Minibinder design against a DUF6855 domain-containing protein

The target was a DUF6855 domain-containing protein, possibly a single domain of it.

Target sequence: MAAGTRDDPWQLRTPPGSSAYSIHRDETVDPPVLVCQVGSTKLAYHARAVEDLHAWLRERGDWVPLGAADEQKAAAEGTVEAWGRSADNPVGGWYGLRKGYRGRFGMYLPPLLEELGLAELTHEARNNRMRAV

The starting binder had 64 residues: DLLEELLEEYQEEADDKNLGTAVAVATRYDSDLGITTYYFLFRADNGYVLYEYTSDGAEYEYDL

Predicted complex (target, then binder):
């Protein structure tokens, strides 16, 4: 398993397995971030998203739909995406930090939790779900 | 073939809603994220239902 550093990032695929991307943790900034490289674009999420999402999934105790959506699109209630931008989550809003690209939390975070052994994740073309391990 | 798989799945969902066969299929490329967006349009009683799927796996549904 990769170290999740700039020089040894996690190499991941989106839940359907259709697109590759990478994540590394950047602790040189405060608060720390996950830097997510998708194509030529860098996205950023609060690094605490990993532990926060895992804790929330454990609290739910069941399968949770991902519901990934762009920043400008509404997130369906009860999804990982909706939680990742909800006022009720531990950061009080969006885990996404790059303006215009704050969404897709429910796309790019779940494969990282799976890679770290923290979650089970489905890999269907559509309607993917996850739960805590 | 992703397009064929997606069309089959969205057609099944449309059938469950008593919509007909897709009336339009289109794609567009997003160079910033390196993804392709797929659009599947179905006629409904009082308008249309549009399904949008991006090749990274995000999907959206619109009542038009």
């Amino acid at each position: 398993m990769a170290a999740g550093t700039r020089d040894d990032p996690w190499q991941l695929r989106t839940p359907p397995g259709s697109s590759a991307y990478s994540i590394h943790r950047d602790e040189t900034v405060d608060p720390p971030v996950l830097v997510c490289q998708v194509g030529s674009t860098k996205l950023a999420y609060h690094a605490r998203a990993v532990e926060d999402l895992h804790a929330w999934l454990r609290e739910r105790g069941d399968w949770v739909p991902l519901g990934a959506a762009d920043e400008q699109k509404a997130a369906a209630e009860g999804t990982v995406e909706a939680w990742g931008r909800s006022a009720d989550n531990p950061v009080g809003g969006w885990y996404g930090l790059r303006k215009g690209y704050r969404g897709r939390f429910g796309m790019y975070l779940p494969p990282l939790l799976e890679e770290l052994g923290l979650a089970e994740l489905t890999h269907e073309a559509r309607n993917n779900r996850m739960r805590a391990v | 073939d992703l397009l064929e798989e997606l069309l089959e799945e969205y057609q099944e969902e449309a059938d469950d809603k008593n919509l007909g066969t897709a009336v339009a299929v289109a794609t567009r490329y997003d160079s910033d994220l390196g993804i392709t967006t797929y659009y599947f349009l179905f006629r409904a009683d009082n308008g249309y239902v549009l399904y949008e799927y991006t090749s990274d796996g995000a999907e959206y549904e619109y009542d038009l």

The target's site comprised loops around Thr14, Ser18, Ser40, Lys73, Tyr101, Arg104 and Arg126, strand residues Val38 and Thr41, and helical Met107 and Tyr108. All structures and outcomes here were computed, and no affinity was measured. Every replacement was in the binder, and each round was compared with the working design, the best up to that point.

Round 1. Glu9Ser/Asp32Lys/Leu33Phe changed a helix residue lying against target Arg126 and a pair of loop residues: Asp32 hydrogen-bonded through its backbone to target Ser40 and Thr41, and Leu33 touched target Val38 and Thr41. Predicted binding was essentially unchanged, and the starting design stayed. Ser9 hydrogen-bonded to Arg126, Lys32 kept the Thr41 bond, and Phe33 extended to target Tyr101 and Arg104, without net benefit.

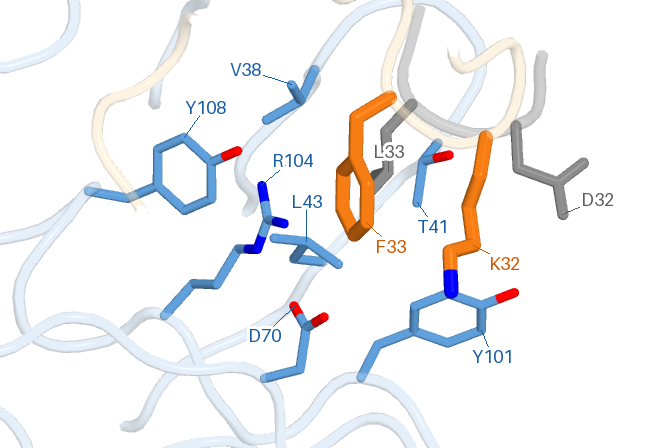
Leu33Phe and Asp32Lys near target Val38, Thr41, Tyr101 and Arg104, with old side chains gray, new ones orange and target residues blue. Here and below, any dashes link polar atoms that lie close in one sampled model; the text goes by what most predictions agree on, which may be fewer bonds.

Round 2. Ile35Leu altered a second-strand residue that only grazed target Arg104. The variant outperformed the start in silico by a wide margin and became the working design. Leu35 merely brushed target Ser19 and Tyr108, while binder Tyr60 traded its bonds to target Asp70 for one to the Ala74 backbone. These contacts hardly explained the gain; moving the side-chain branch may have helped the binder settle.

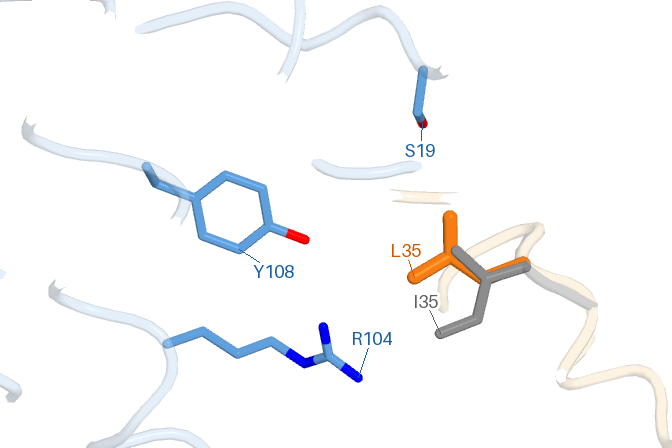
Ile35Leu with target Ser19, Arg104 and Tyr108.

Round 3. Glu9Gln/Glu13Asp/Leu33Met replaced helix glutamates that by now both formed salt bridges with target Arg126, and the leucine against target Val38, Thr41 and Tyr101. Predicted binding was stronger, and all three were carried forward. Gln9 still lay against Arg126, the shorter Asp13 kept its salt bridge, and Met33 had the same partners as leucine. Flexible methionine might have fitted that patch better, but no replacement could be credited alone.

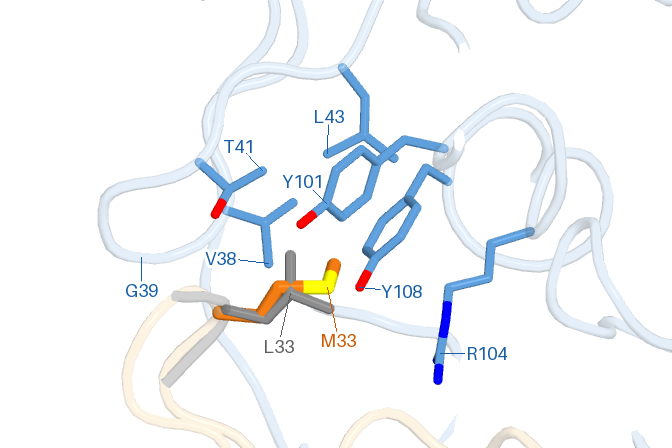
Leu33Met with target Val38, Thr41 and Tyr101.

Round 4. Asp30Asn neutralized a first-strand residue with no persistent target contact. It was computed to be unfavorable and was dropped. Asn30 also stayed clear of the target, yet binder Glu59 lost its packing on target Arg126 and its bond to the Asn127 backbone. The effect was presumably indirect, through charge or the shape of the adjoining loop.

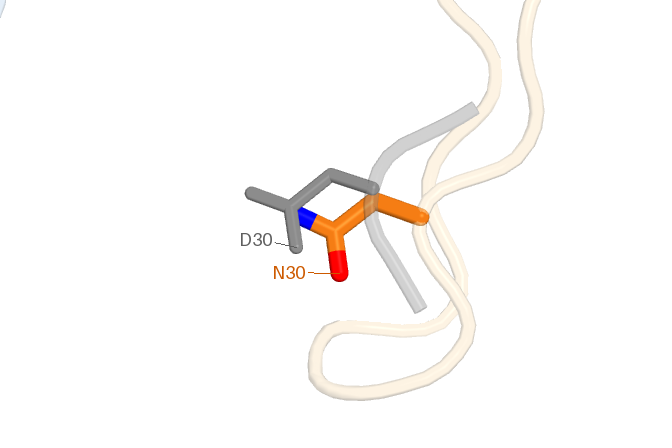
Asp30Asn, with no target residue close enough to be drawn.

Round 5. Tyr10Gln/Ser55His involved a helix tyrosine that hydrogen-bonded to and rested on target Arg126, and a loop serine whose backbone bonded to target Ser18. The pair underperformed badly in silico and was discarded. No reliable binding pose emerged. Either losing the ring beside the arginine or crowding the loop with histidine could have been responsible.

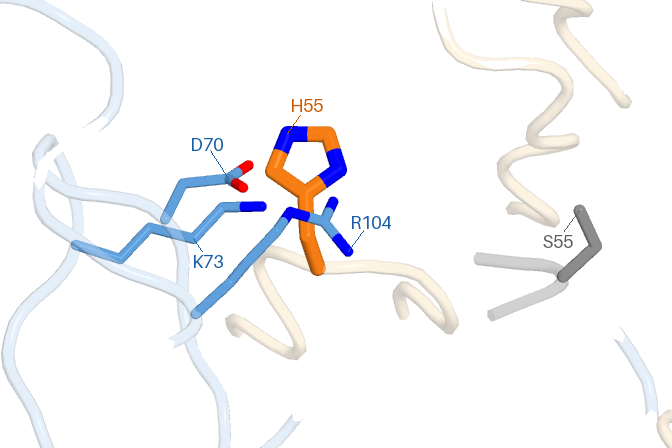
Ser55His, overlaid on the earlier design's pose, with target Asp70, Lys73 and Arg104.

Round 6. In Gln9Leu/Tyr60Ala, the glutamine had touched target Arg126, while the fourth-strand tyrosine had lain against target Lys73 and bonded to the Ala74 backbone. Predicted binding weakened, so neither was kept. Leu9 and Ala60 still touched Arg126 and Lys73, respectively, but the Ala74 bond was gone. Loss of the tyrosine's reach was a plausible cause, though leucine may have contributed.

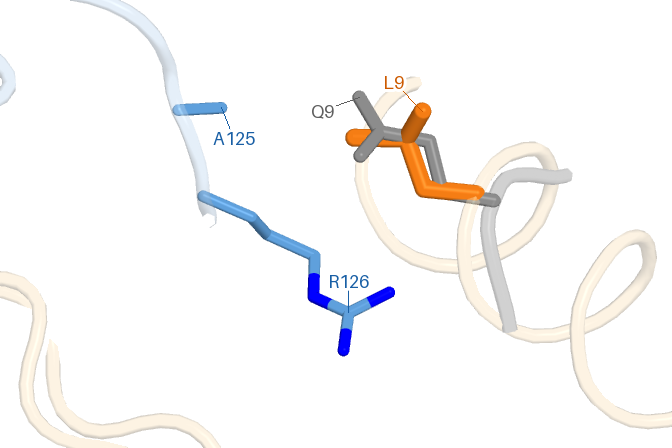
Gln9Leu with target Ala125 and Arg126.

Round 7. Ser31Ala/Glu59Phe/Tyr62Trp changed residues at the fringe of target Ser40 and Lys73 (Ser31 and Tyr62), plus fourth-strand Glu59, which paired with target Arg126 and bonded to the Asn127 backbone. The set was computed to be strongly unfavorable and was rejected. Ala31 remained marginal and Trp62 packed against Lys73. Phe59 touched Arg126 without any polar bonds, and binder Leu6, Gln9 and Tyr10 lost interactions with that arginine, suggesting that the ring disturbed its surroundings.

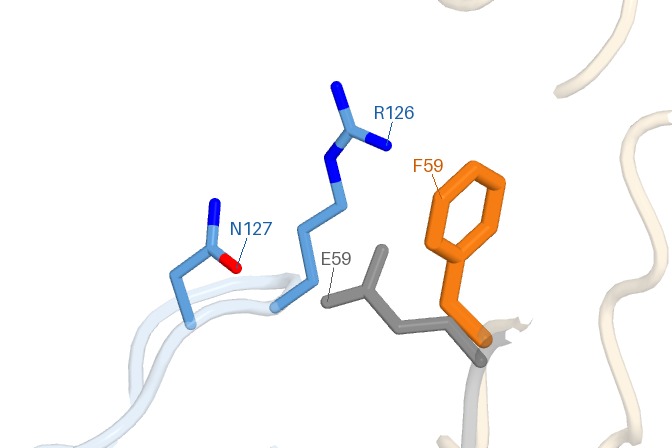
Glu59Phe with target Arg126 and Asn127.

Round 8. Asp32His/Glu52Tyr replaced the loop residue whose backbone paired with target Ser40 and Thr41, and a third-strand glutamate salt-bridged to target Lys73, though close to the like charge of Asp70. Predicted binding was much weaker, and the working design stood. His32 retained most backbone bonds, but Tyr52 scarcely reached Lys73, and binder Tyr53 lost its packing on target Ala125 and Arg126. The missing salt bridge probably accounted for part of the decline.

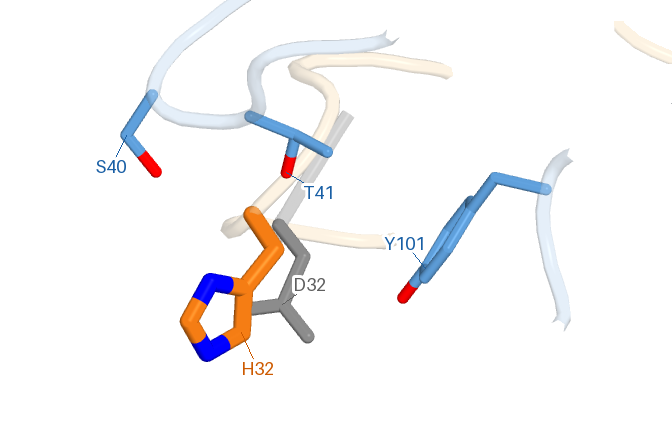
Asp32His with target Ser40, Thr41 and Tyr101.

Round 9. Asp13Glu/Gly57Asp lengthened the acid paired with target Arg126 and added a side chain to a fourth-strand glycine that skimmed target Pro16, Ser18 and Met107. This variant fell far below the working design in silico and was set aside. It yielded no trustworthy pose. Since earlier designs had accommodated Glu13, the likelier problem was Asp57, a charged group where there may have been little room.

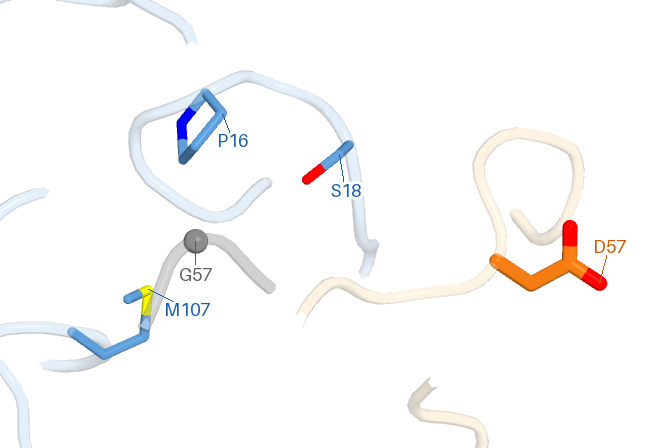
Gly57Asp, overlaid on the earlier design's pose, with target Pro16, Ser18 and Met107.

Round 10. Leu3Glu/Thr21Pro/Ser31Lys changed a helix residue and a loop residue with no lasting target contact, along with the serine bordering target Ser40. The set was computed to be about neutral and was not adopted. Glu3 and Pro21 stayed off the target and Lys31 only grazed Ser40, consistent with tolerant, peripheral positions.

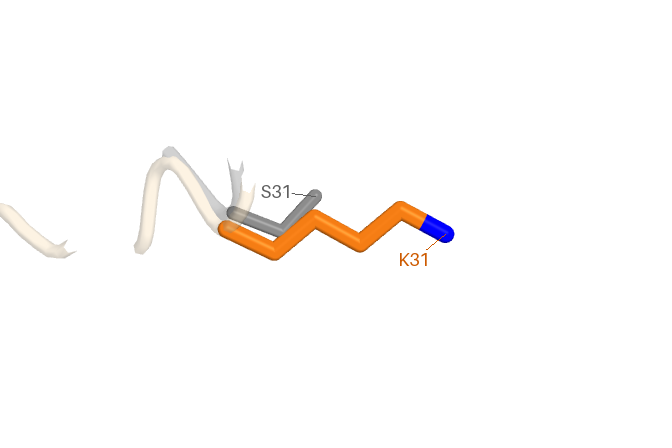
Ser31Lys, with no target residue close enough to be drawn.

Round 11. Asp32Asn/Glu59Gln turned acids into amides. Asp32 had made backbone bonds to target Ser40 and Thr41; Glu59 had engaged target Arg126 by packing and a salt bridge, and also the Asn127 backbone. The variant outperformed the working design in silico and replaced it. Asn32 preserved the backbone bonds, while Gln59 gave up the salt bridge but added a bond to the Asn127 side chain. Binder Gln9 now bonded to Arg126 in place of Tyr10. An amide both donates and accepts hydrogen bonds, which may have suited position 59, although neither replacement was tested alone.

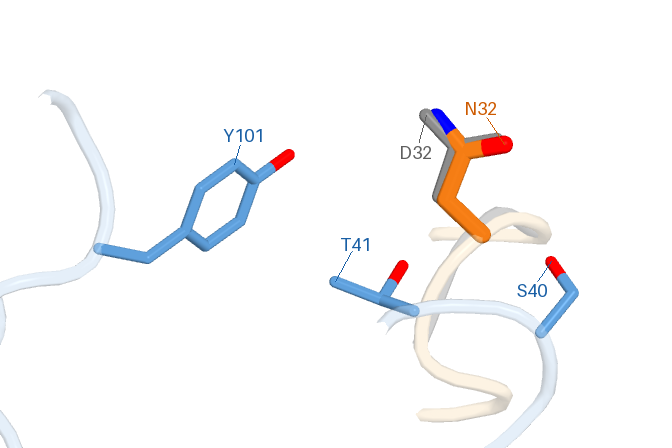
Asp32Asn with target Ser40, Thr41 and Tyr101.

Round 12. Met33Trp/Gly57Met enlarged both the residue resting on target Val38 and Tyr101 and the glycine beside target Pro16, Ser18 and Met107. Predicted binding dropped sharply, and both were discarded. The complex could not be modelled with confidence. Tryptophan may have been too bulky, but the resemblance to round 9 also suggested limited space at position 57.

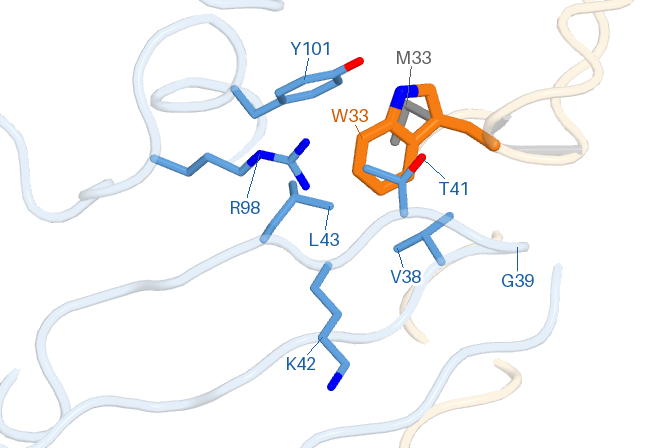
Met33Trp, overlaid on the earlier design's pose, with target Val38, Thr41 and Tyr101.

Round 13. Gln9Phe/Met33Thr/Gln59Glu altered the glutamine bonded to target Arg126, the methionine on target Val38 and Tyr101, and the glutamine bonded to target Asn127. The combination was computed to be highly unfavorable and was not kept. No dependable pose was found. Glu59 had been accommodated before, so suspicion fell more on bulky Phe9 or on short, polar Thr33.

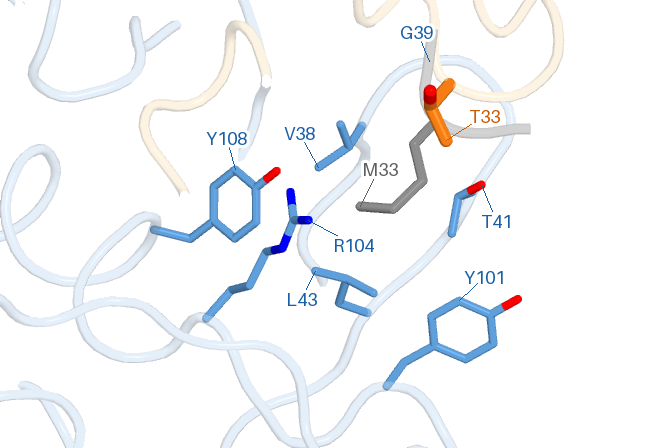
Met33Thr with target Val38, Thr41 and Tyr101.

Round 14. Asp56Pro replaced a loop aspartate that formed a salt bridge with target Arg104, hydrogen-bonded to Tyr108, touched Thr14 and Met107, and bonded to Thr14 through its backbone. Predicted binding was far weaker, and the aspartate stayed. This replacement alone left no credible pose. Proline lacks both the carboxylate and a backbone NH and restricts loop geometry, so it probably dismantled an anchor.

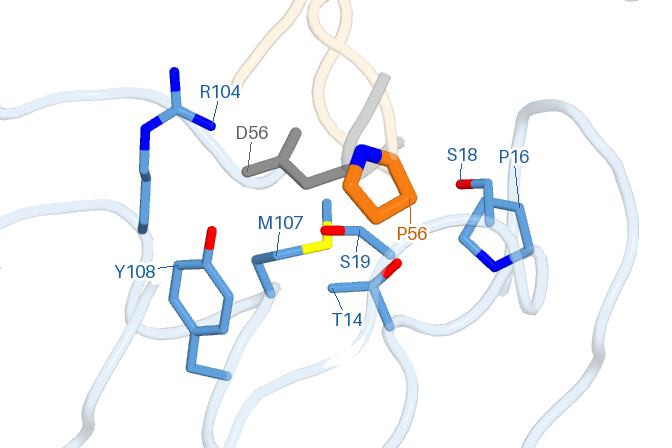
Asp56Pro, overlaid on the earlier design's pose, with target Thr14, Arg104, Met107 and Tyr108.

Round 15. Glu52Met removed the acid paired with target Lys73. It underperformed in silico and was dropped. Met52 found no steady partner, and binder Tyr60 lost its bond to target Ala74. Together with round 8, this suggested that the negative charge helped hold the binder's sheet against Lys73.

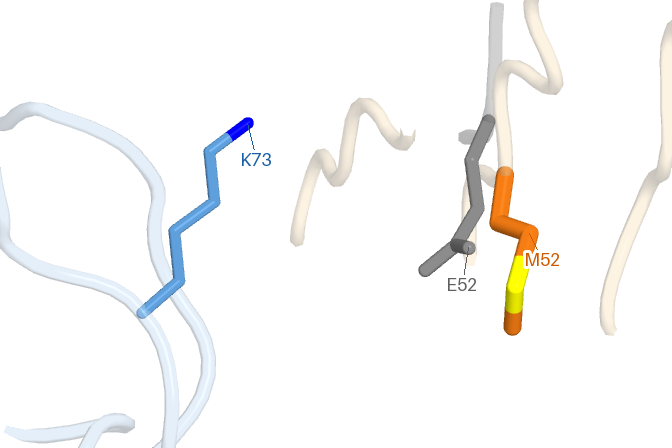
Glu52Met with target Lys73.

Round 16. Leu6Phe/Met33Arg changed a helix residue that brushed target Arg126 and the methionine against target Val38 and Tyr101. The pair was computed to be markedly unfavorable and was rejected. Phe6 touched target Ala125. Arg33 left the nonpolar contacts for a salt bridge with target Asp70, but sat near positively charged Arg104, and binder Asn32 lost its backbone pairing with target Thr41. Repulsion and lost packing likely outweighed the new bridge, though Phe6 could have shared the blame.

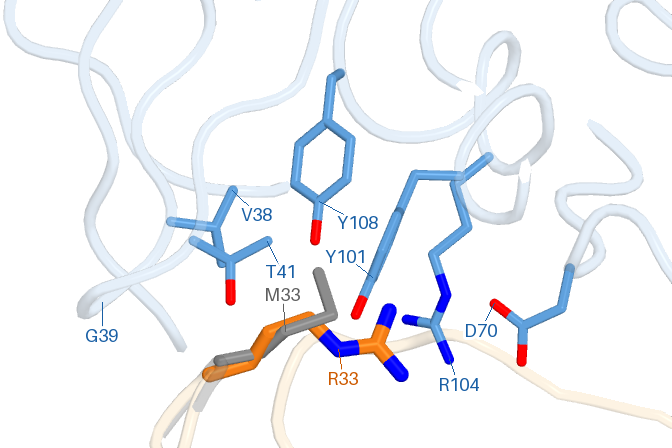
Met33Arg with target Val38, Asp70, Tyr101 and Arg104.

The best design overall came from round 11 and carried Glu9Gln/Glu13Asp/Asp32Asn/Leu33Met/Ile35Leu/Glu59Gln. Its predicted binding was far stronger than the start's, and its interface was modelled with confidence.

Final sequence: DLLEELLEQYQEDADDKNLGTAVAVATRYDSNMGLTTYYFLFRADNGYVLYEYTSDGAQYEYDL

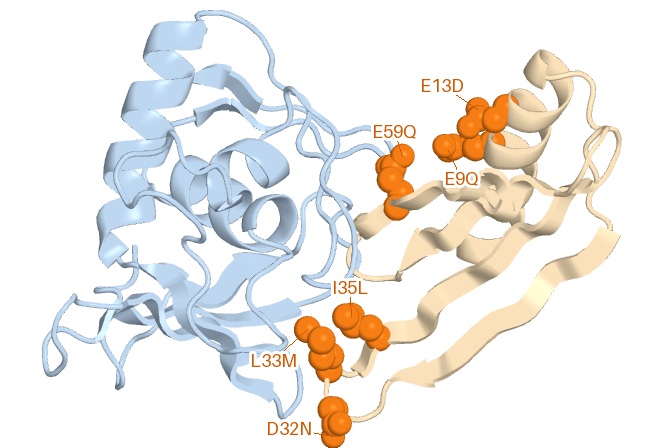
The final complex, with the target pale blue, the binder pale orange and side chains that differ from the start as orange spheres.

For this target, the predictions favored acids at binder positions 56 and 52, facing target Arg104 and Lys73, and leucine over isoleucine at 35; each was supported by a lone replacement. They also favored surrounding target Arg126 with binder Gln9, Asp13, Gln59 and the rings of Tyr10 and Tyr53, with Gln59 reaching target Asn127 and Tyr60 bonding to target Ala74. In the loop facing target Val38, Ser40 and Thr41, they favored intact backbone pairing at 32 and a medium-sized nonpolar side chain such as methionine at 33.

The predictions argued against proline at 56, nonpolar or aromatic residues at 52, and asparagine at 30. With less certainty, because these came in combinations, they disfavored enlarging Ser55 or Gly57, removing Tyr10 or Tyr60, phenylalanine at 9 or 59, and tryptophan, threonine or arginine at 33.